Researcher: The target is the lumazine-binding protein from Helicobacter, possibly one domain of it, and the binder is a nanobody, with both chains numbered straight along the sequences shown.
Target: MSKCKNLKRRGFLKTSVKIAGVLAFGSTPNCFASYNKIKGEKMTKISEYEAIIQVIQTYLEGSNQGKSEIVKQAFAKDAIMQGTNKDGSLVSGSIENLYKVLDESGEAKDTKSRIDVLYVDESIASVRVIIENWHGLNFTDLHQLFKSNGKWKIVAKAYHTY
Starting nanobody: QVQLVESGGGLVQPGGSLRLSCAASGFLFLQPLQGWFRQDPGKEREFVAALSIADDSIAYADSVKGRFTISRDNAKNTLYLQMNNPKPEDTAVYYCARSFVSRDMYNKDEYKYWGQGTQVTVSS

Here is the predicted structure of the unmutated complex.
């Protein structure tokens, strides 16, 4: 029988993004038992933010350790990367370029980072990352993520080196 | 294919000057640590000078301070070593080198890419 009314908090509202440790909107109704799989703005939304943040954390951990095998878990196999070197020259191509530089760079100590989830809707997300003191270099990253087969992966990285 | 190529070596008289160049090609990423080493036959490579693009730091071996100057031309992706007032003991094969790792500018083992070397001979 019906378990409860279908409560939509907001029709087309996109999830608001908060700075640092972003938490999704709090869920309101807890009365579902089975069906009425509503576009989940409730527990599902928070889980998606947590999953997206974990993907970015995996990227940051692997980058700080200089271990491409860790970082590969965060990226789609065909992901692309575009950005700048500190002198303004461009980097463009496959994410494989990141893996090569990480394997050669070794551990980066005392790196600081900040994660800002900017947008999440269904299977797409955008995240900004600020990185300080990675081997003395500073970056701002923009990451586009895509969810397929229940897993979030980074599909495009754009960055600026300071 | 990545490559570092030194040039500008040769014979120089004491008190003269010589400028070494190291042209980089094929690199997608700009390595922040860039330096010069030198080697006598049968000895380990010896640190001469390095710079870091990350924090603009520069280091010199004590034996060359005040006489040698390291610099870089970003547009040409070329590293230089200006050798003023060279001494006979500066005679060596000079190598340029690069790395992403900048933990220890003085340590040759931190450098991942090396040129072929160029001979500098200071006449006695």
């Amino acid at each position: 029988m019906s378990k409860c009314k279908n409560l939509k908090r907001r029709g087309f509202l996109k999830t608001s993004v908060k700075i640092a440790g972003v938490l999704a909107f709090g869920s309101t109704p807890n009365c579902f038992a089975s069906y009425n799989k509503i576009k989940g703005e409730k527990m599902t939304k928070i889980s998606e933010y947590e999953a997206i943040i974990q993907v970015i954390q995996t990227y940051l951990e692997g980058s700080n350790q200089g271990k491409s095998e860790i970082v590969k878990q965060a990226f789609a196999k065909d992901a692309i990367m575009q950005g700048t070197n500190k002198d303004g020259s461009l980097v463009s191509g496959s994410i494989e370029n990141l893996y090569k530089v990480l394997d050669e760079s070794g551990e980066a100590k005392d790196t600081k980072s900040r994660i800002d989830v900017l947008y999440v809707d269904e299977s797409i997300a955008s995240v900004r990352v600020i990185i300080e003191n990675w081997h003395g270099l500073n970056f701002t990253d923009l990451h586009q993520l895509f969810k397929s087969n229940g897993k979030w992966k980074i599909v495009a990285k754009a960055y600026h080196t300071y | 294919q990545v490559q570092l190529v030194e040039s500008g070596g040769g014979l120089v008289q004491p008190g003269g000057s010589l400028r070494l160049s190291c042209a980089a090609s094929g690199f997608l990423f700009l390595q922040p640590l860039q330096g010069w080493f030198r080697q006598d036959p049968g000895k380990e490579r010896e640190f001469v000078a390095a710079l870091s693009i990350a924090d603009d730091s520069i280091a010199y071996a004590d034996s060359v301070k005040g006489r040698f100057t390291i610099s870089r031309d970003n547009a040409k992706n070329t590293l230089y070593l200006q050798m003023n007032n060279p001494k006979p003991e500066d005679t060596a094969v000079y190598y340029c080198a690069r790395s992403f790792v900048s933990r220890d500018m003085y340590n040759k083992d931190e450098y991942k890419y090396w040129g072929q070397g160029t001979q500098v001979t200071v006449s006695s």
Every verdict on binding here comes from a computed prediction about the interface, and the structures are modelled too, so nothing has been measured. Take I53V/Y113E first, one substitution in CDR2 and one in CDR3. Does the pair damage binding to the target?

Modeller: It does; predicted binding suffers, and the baseline stays as it is. In the baseline, I53 lies against the target's K86 and its backbone hydrogen-bonds to that residue, while Y113 hydrogen-bonds to the target's E104 and rests on it. With both substitutions, the model finds no placement it trusts, so there are no new contacts to read. One plausible reason is that E113 brings a negative charge towards E104, which is also negative. The pair alone can't prove that.

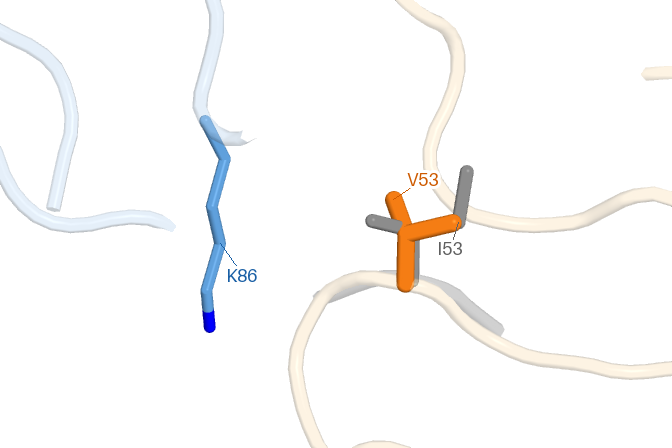
Close-up of I53V beside the target's K86, with the old side chain in gray, the new one in orange and the target's residue in blue. Each close-up shows one of several predicted models, with close polar atoms joined by dashes; some don't hold up in repeat predictions, and the text doesn't count them.

Researcher: Does Q31M/V101L cost us anything in binding? Q31 is in CDR1 and the binder's V101 is in CDR3.

Modeller: Yes, a large predicted loss, so the baseline is unchanged. Q31 has no steady contact with the target to begin with, and the binder's V101 makes only a small greasy contact with the target's S105. The new design has no reliable modelled placement, so its contacts can't explain the drop. Both new side chains are oily, and leucine is bulkier than valine. That may suit this polar patch poorly, but neither substitution is tested alone.

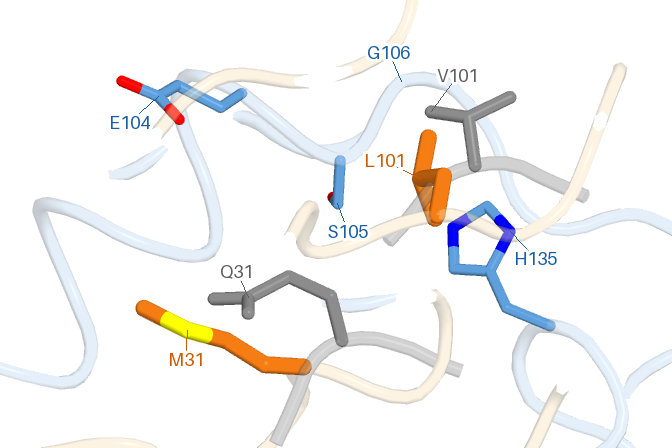
Close-up of V101L and Q31M, with the target's E104, S105, G106 and H135.

Researcher: Does L28A/V101H weaken binding? That's CDR1 and CDR3 again.

Modeller: Yes, it's predicted to, and the design is set aside. In the baseline, L28 sits against the target's V91 and N97, and its backbone hydrogen-bonds to N85. A28 keeps only the N97 contact. H101 grazes the target's S105, G106 and H135 without settling on any of them, although the binder's K112 now reaches E104. The likeliest reason is that alanine is too small to fill leucine's space, but the histidine may share the blame.

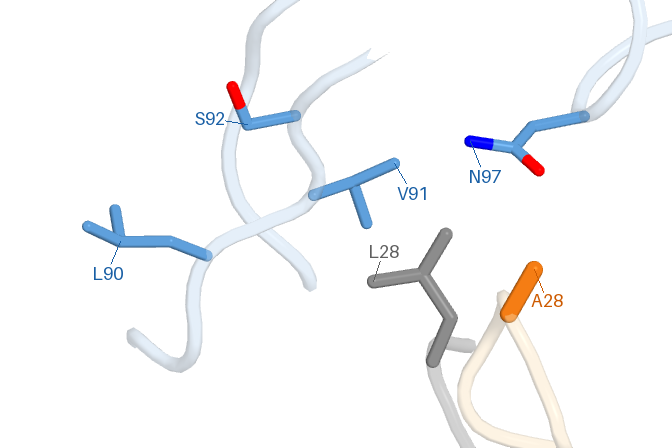
Close-up of L28A, with the target's L90, V91, S92 and N97.

Researcher: Should I53V/N107D be considered a gain-of-binding variant? I53V returns, now with a CDR3 substitution.

Modeller: No, predicted binding is neutral, and the baseline carries on unchanged. V53 keeps the backbone hydrogen bond to the target's K86 but loses the side-chain packing there. The binder's N107 has no steady contact with the target, and neither does D107. The binder's P32 picks up a contact with the target's L137. Valine is greasy like isoleucine, only slightly smaller, so the swap is probably a mild one. It also makes Y113E the likelier culprit in the first design, unless N107D is hiding a cost.

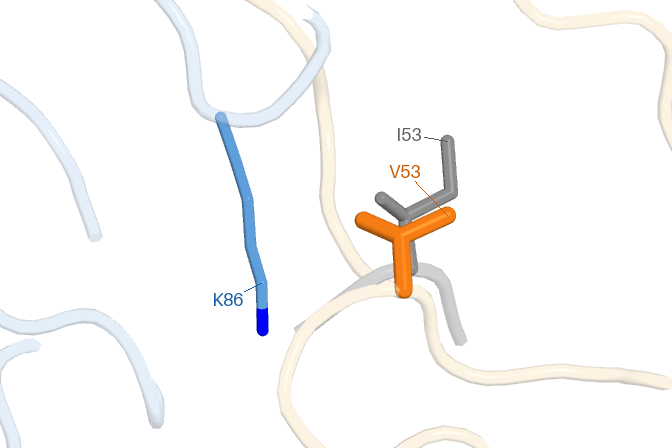
Close-up of I53V beside the target's K86, from the design that also carries N107D.

Researcher: Now a single substitution in CDR3, F100W. Does it damage binding to the target?

Modeller: It doesn't; predicted binding improves, and F100W goes into the baseline. F100 lies against the target's V101 and S105. W100 keeps both contacts and adds the target's W134. Tryptophan has a larger aromatic surface than phenylalanine, so it can probably cover more of this pocket. Nothing else changes in the sequence, so the gain belongs to this substitution.

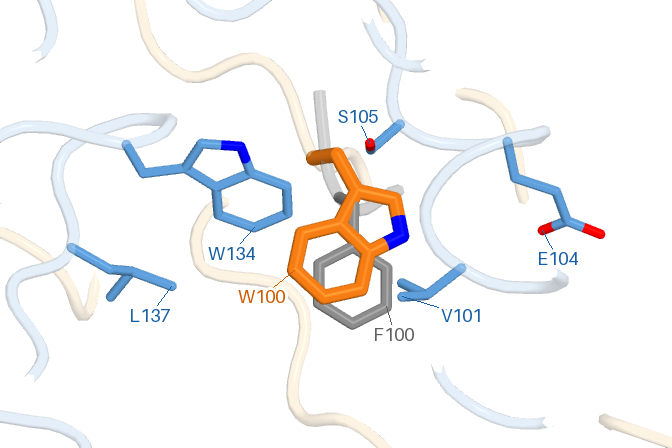
Close-up of F100W, with the target's V101, E104, S105, W134 and L137.

Researcher: With W100 in place, does I53K/Y113M cost us anything in binding?

Modeller: Yes, binding is predicted to fall far, and the baseline stays put. I53 was packing against the target's K86, and Y113 was hydrogen-bonding to E104. The new design has no dependable placement, so there's no contact list to compare. K53 would bring a positive charge up to the positive K86, and that's a reasonable suspect. M113 also gives up the tyrosine's hydroxyl, so the blame can't be divided.

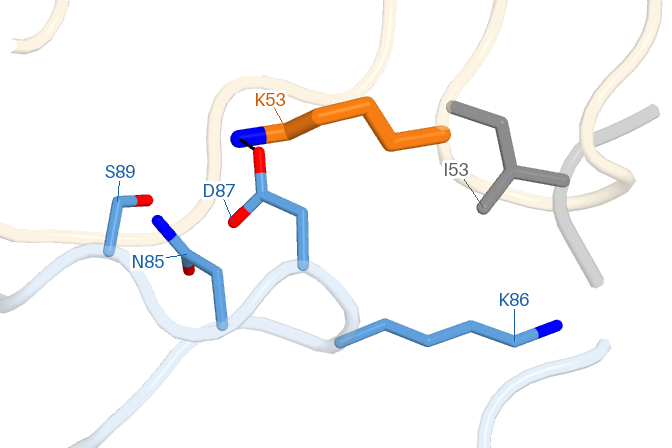
Close-up of I53K, with the target's N85, K86, D87 and S89.

Researcher: Does L30R/S102G weaken binding? L30 is in CDR1 and S102 in CDR3.

Modeller: Yes, and by a wide margin in the prediction, so neither is kept. L30 packs on the target's N85 and D87, with a backbone hydrogen bond to N85. R30 keeps that bond, forms a salt bridge with D87 and hydrogen-bonds to S89. S102 only brushed the target's H135, and G102 has no steady contact. On paper R30 has gained partners, so the contacts don't explain so large a fall. An added salt bridge is no guarantee of a better design.

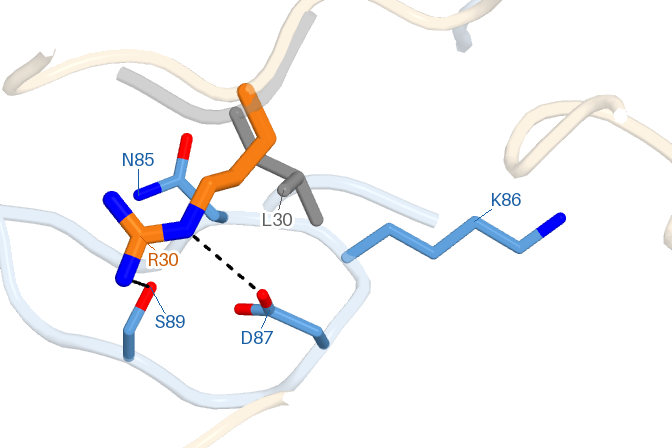
Close-up of L30R, with the target's N85, K86, D87 and S89.

Researcher: Should V101N/Y113R, both in CDR3, be considered a gain-of-binding variant?

Modeller: Yes, it's predicted to gain binding, and both substitutions join the baseline. Y113 made a hydrogen bond to the target's E104; R113 makes a salt bridge with it and packs along it. The binder's V101 had been grazing the target's S105, and N101 has no steady contact. Nearby, W100 now also touches E104, and the binder's R103 forms a salt bridge with the target's D110. Opposite charges at R113 and E104 are the natural explanation, though N101 arrived in the same design and can't be ruled out.

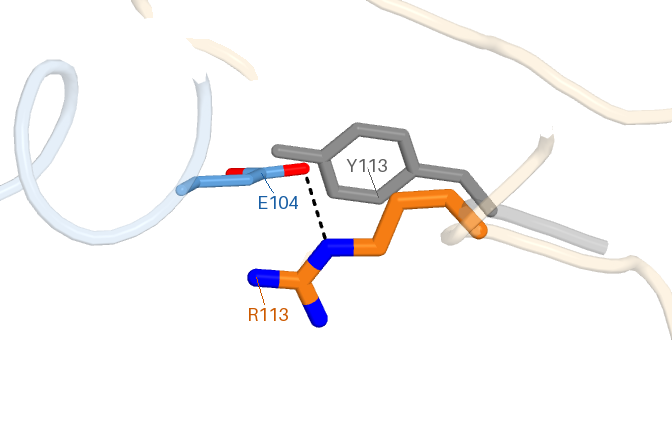
Close-up of Y113R beside the target's E104.

Researcher: L28I/W100F next, in CDR1 and CDR3. Does it damage binding to the target?

Modeller: It does; predicted binding suffers, and the baseline keeps L28 and W100. I28 loses the backbone hydrogen bond to the target's N85 and the contact with V91, though it stays on N97 and reaches the target's K100 and V101. F100 still touches V101, S105, W134 and H135, but loses E104 and the backbone hydrogen bond to H135. F29 also comes away from V91 and N97, and R103 loses its salt bridge with D110. Phenylalanine's smaller ring probably contributes, since F100W alone was a gain, but L28I may matter too.

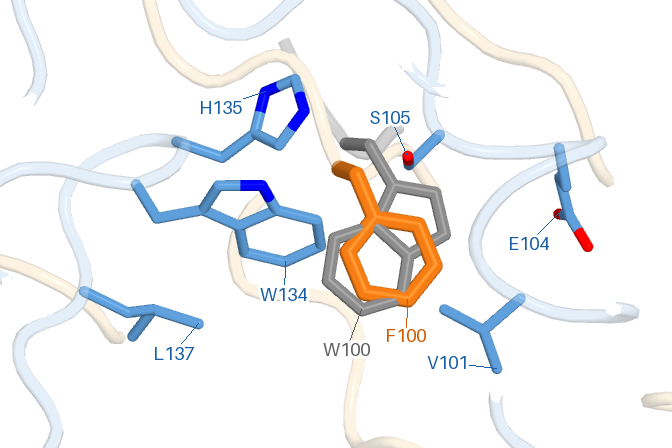
Close-up of W100F, with the target's V101, E104, S105, W134, H135 and L137.

Researcher: Does L28F/S102D cost us anything in binding?

Modeller: Yes, some predicted binding is lost, and the design isn't adopted. F28 keeps the backbone hydrogen bond to the target's N85 and the packing on N97, but loses V91. S102 had been hydrogen-bonding to the backbone of H135. D102 instead hydrogen-bonds to the backbone of G136 and packs on H135 and G136. Meanwhile F29 leaves V91 and N97 for Y159. The bulkier ring at 28 may be crowding F29, but the aspartate's share is unknown.

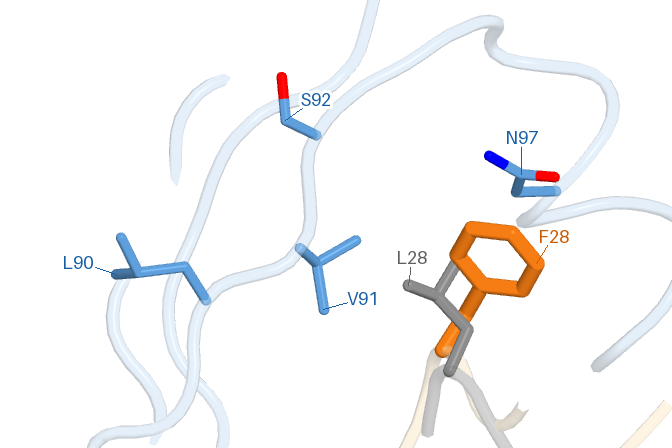
Close-up of L28F, with the target's L90, V91, S92 and N97.

Researcher: Does Q31T/S102I weaken binding? Those are CDR1 and CDR3 positions.

Modeller: No, the prediction has it strengthening binding, and both substitutions are carried forward. Q31 barely met the target's E104, and T31 has no steady contact. S102's hydrogen bond to the backbone of H135 is gone, and I102 packs against H135 instead. The binder's R103 also gains a hydrogen bond to the backbone of the target's K109. A larger, greasier side chain at 102 probably covers H135 better than serine did, though the pair doesn't isolate it from Q31T.

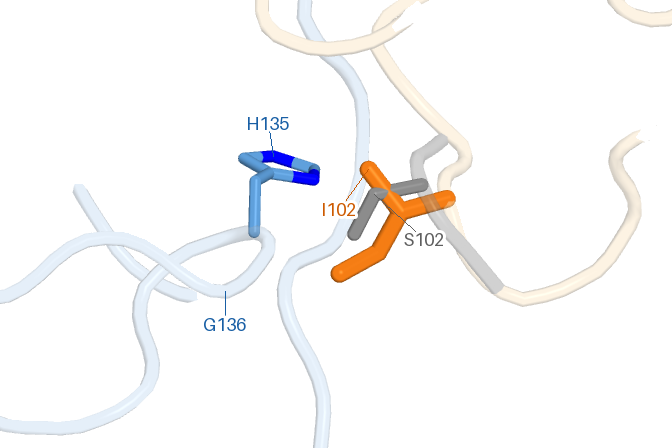
Close-up of S102I, with the target's H135 and G136.

Researcher: Should L30P/A54M be considered a gain-of-binding variant? That's CDR1 with CDR2.

Modeller: No, it's predicted to lose a great deal of binding, so the baseline stands. L30 and A54 both use their backbones, hydrogen-bonding to the target's N85 and K86 respectively. L30 also packs on N85 and D87, and A54 on G136. The model can't place the new design with confidence. Proline restricts the backbone, which is a likely problem where the backbone itself does the bonding. M54 is also much larger than alanine, so either could be at fault.

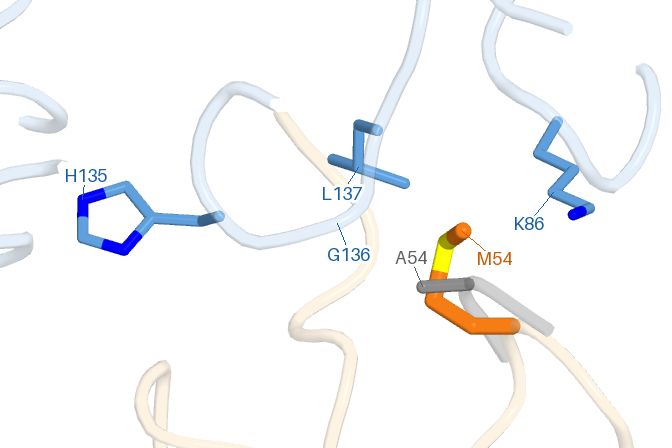
Close-up of A54M, with the target's K86, H135, G136 and L137.

Researcher: I53D/W100Y, in CDR2 and CDR3. Does it damage binding to the target?

Modeller: It does; the predicted damage is large, and neither substitution is kept. D53 holds the backbone hydrogen bond to the target's K86 but no longer packs on it. Y100 touches the same five target residues as W100 (V101, E104, S105, W134 and H135) but loses the backbone hydrogen bond to H135. In CDR1, L28 leaves V91 and N97, F29 leaves M81, and F27 moves onto V91, N97 and V101. Tyrosine's smaller aromatic surface may be part of it, but this design can't separate the two.

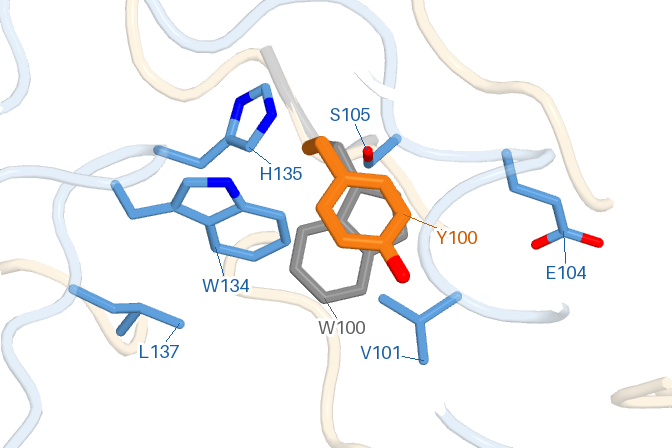
Close-up of W100Y, with the target's V101, E104, S105, W134, H135 and L137, from the design that also carries I53D.

Researcher: F29R alone, in CDR1. Does it cost us anything in binding?

Modeller: Yes, a large predicted loss, and F29 stays. F29 sits among the target's M81, V91, N97 and V101. R29 leaves all four and rests on S89, and the whole nanobody shifts on the target. L28 loses its backbone hydrogen bond to N85 and its packing on V91 and N97, while F27 moves onto the target's V101. A charged side chain is probably a poor replacement in such a greasy spot.

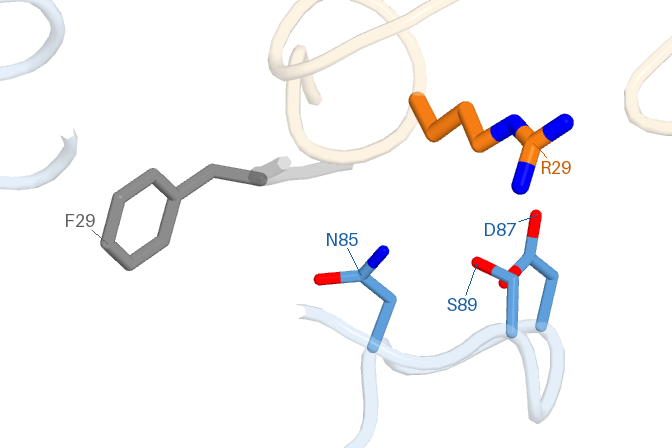
Close-up of F29R, with the old binder laid onto the new pose and the target's N85, D87 and S89 drawn.

Researcher: Does F29Q weaken binding? It's polar but uncharged.

Modeller: Yes, and severely, by the prediction, so the baseline still has F29. Q29 keeps only the target's V101 from the original set and gains a hydrogen bond to Y159. L28 again loses V91 and N97, and I102 loses H135. The new hydrogen bond evidently doesn't make up for it in the model. Since arginine and glutamine both fail here, the likely need is for a greasy side chain, not just an uncharged one.

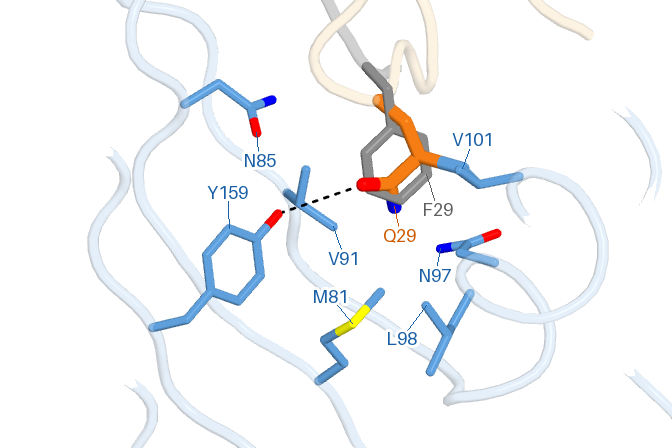
Close-up of F29Q, with the target's M81, N85, V91, N97, L98, V101 and Y159.

Researcher: Should W100Y, now by itself, be considered a gain-of-binding variant?

Modeller: No, it's predicted to lose binding heavily, and W100 remains. Y100 still touches the target's V101, E104 and S105, but loses W134, H135 and the backbone hydrogen bond to H135. R103 also gives up its bonds to K109 and D110. There are gains: A54 reaches L137, and N101 packs on H135 and hydrogen-bonds to the backbone of S105. They don't offset the loss. Tyrosine is aromatic too, so the extra size of tryptophan probably matters.

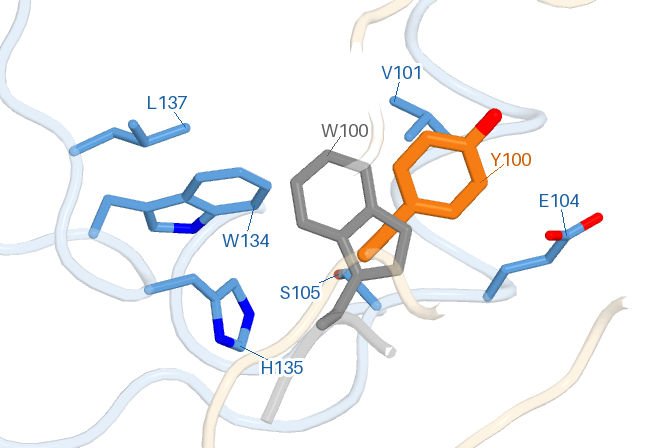
Close-up of W100Y as a single substitution, with the target's V101, E104, S105, W134, H135 and L137.

Researcher: L30Y, alone in CDR1. Does it damage binding to the target?

Modeller: It does; predicted binding drops sharply, and L30 is retained. Locally it looks harmless: Y30 keeps the backbone hydrogen bond to N85 and the packing on N85 and D87, and adds a hydrogen bond to D87. The losses are elsewhere. F29 leaves N97 for Y159, I102 comes off H135, and R103 loses the K109 backbone. Tyrosine's bulk may be disturbing its neighbours, but the contacts don't fully account for the size of the drop.

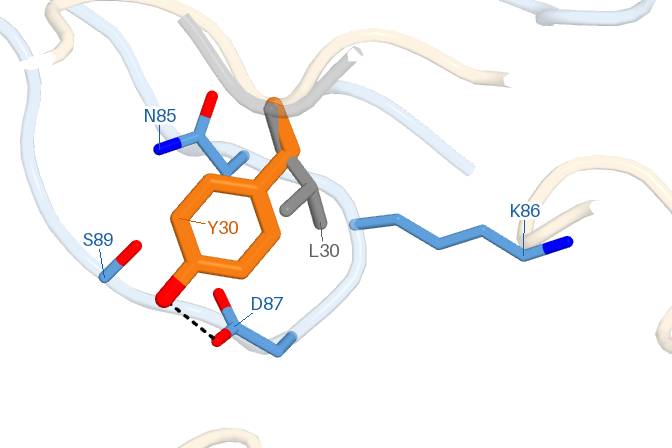
Close-up of L30Y, with the target's N85, K86, D87 and S89.

Researcher: Does L30G/W100F cost us anything in binding?

Modeller: Yes, much of the predicted binding is lost, and the baseline is unchanged. G30 has no side chain to pack with, and it only skims the target's N85, D87 and L137, without the backbone hydrogen bond. F100 keeps V101, S105, W134 and H135 but loses E104 and the backbone hydrogen bond to H135. F29 swings from M81, V91 and N97 to W134. P32 meets L137 and R72 packs on D87, without rescuing the design. Both changes remove greasy surface, a likely cause, though their shares can't be split.

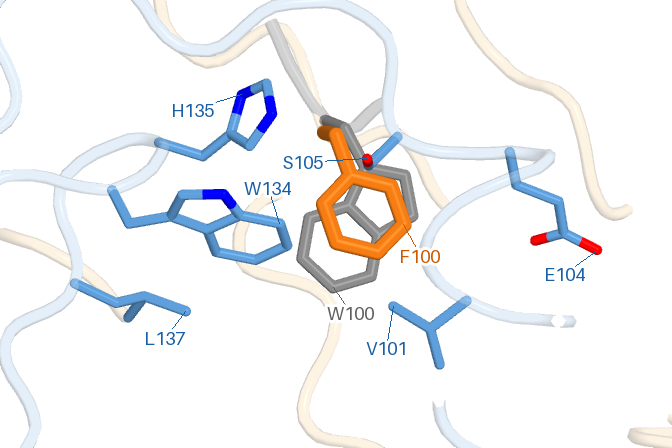
Close-up of W100F, with the target's V101, E104, S105, W134, H135 and L137, from the design that also carries L30G.

Researcher: So which design comes out on top, and how does it differ from the start?

Modeller: It's the baseline with Q31T, F100W, V101N, S102I and Y113R, predicted to bind far better than the starting design.
Best design: QVQLVESGGGLVQPGGSLRLSCAASGFLFLTPLQGWFRQDPGKEREFVAALSIADDSIAYADSVKGRFTISRDNAKNTLYLQMNNPKPEDTAVYYCARSWNIRDMYNKDEYKRWGQGTQVTVSS

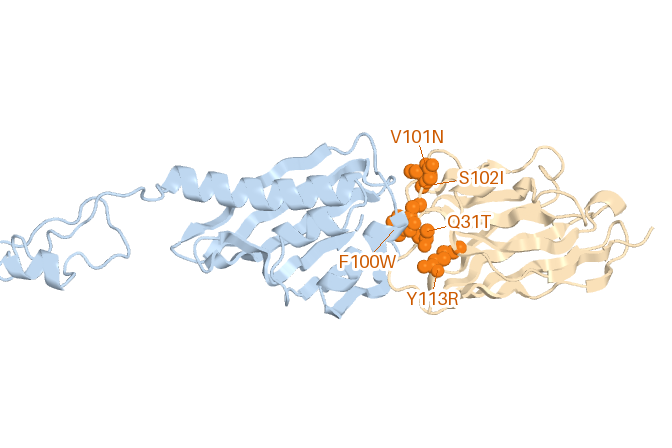
The whole complex, with the target in pale blue, the binder in pale orange and the side chains that differ from the start as orange spheres.

Researcher: What does this target want from a binder?

Modeller: The predictions favor a greasy CDR1 anchored by F29, which sits among the target's M81, V91, N97 and V101. Both polar replacements, tested alone, fail badly. Leucine is the safest choice at 28 and 30. Every alternative tried there ranks lower, though only L30Y is tested alone.

In CDR3, position 100 wants tryptophan, which spans the target's V101, E104, S105, W134 and H135. Phenylalanine is weaker and tyrosine much weaker, each shown by a single substitution. At 113, a positive charge facing E104 looks best, and glutamate or methionine looks poor, but all three were tested in pairs. Isoleucine at 102, against H135, and asparagine at 101 also come from winning pairs, so they're reasonable choices, not proven ones.

In CDR2, keep a greasy side chain at 53 beside K86. Valine seems tolerated, while lysine and aspartate appear only in failing pairs. Small A54 is worth keeping, since methionine was tried only alongside L30P. R72, which forms a salt bridge with D87, was never varied.

Above all, avoid judging a substitution by one new bond. R30, Q29 and Y30 each gain a polar contact, yet their designs are all predicted to be far worse.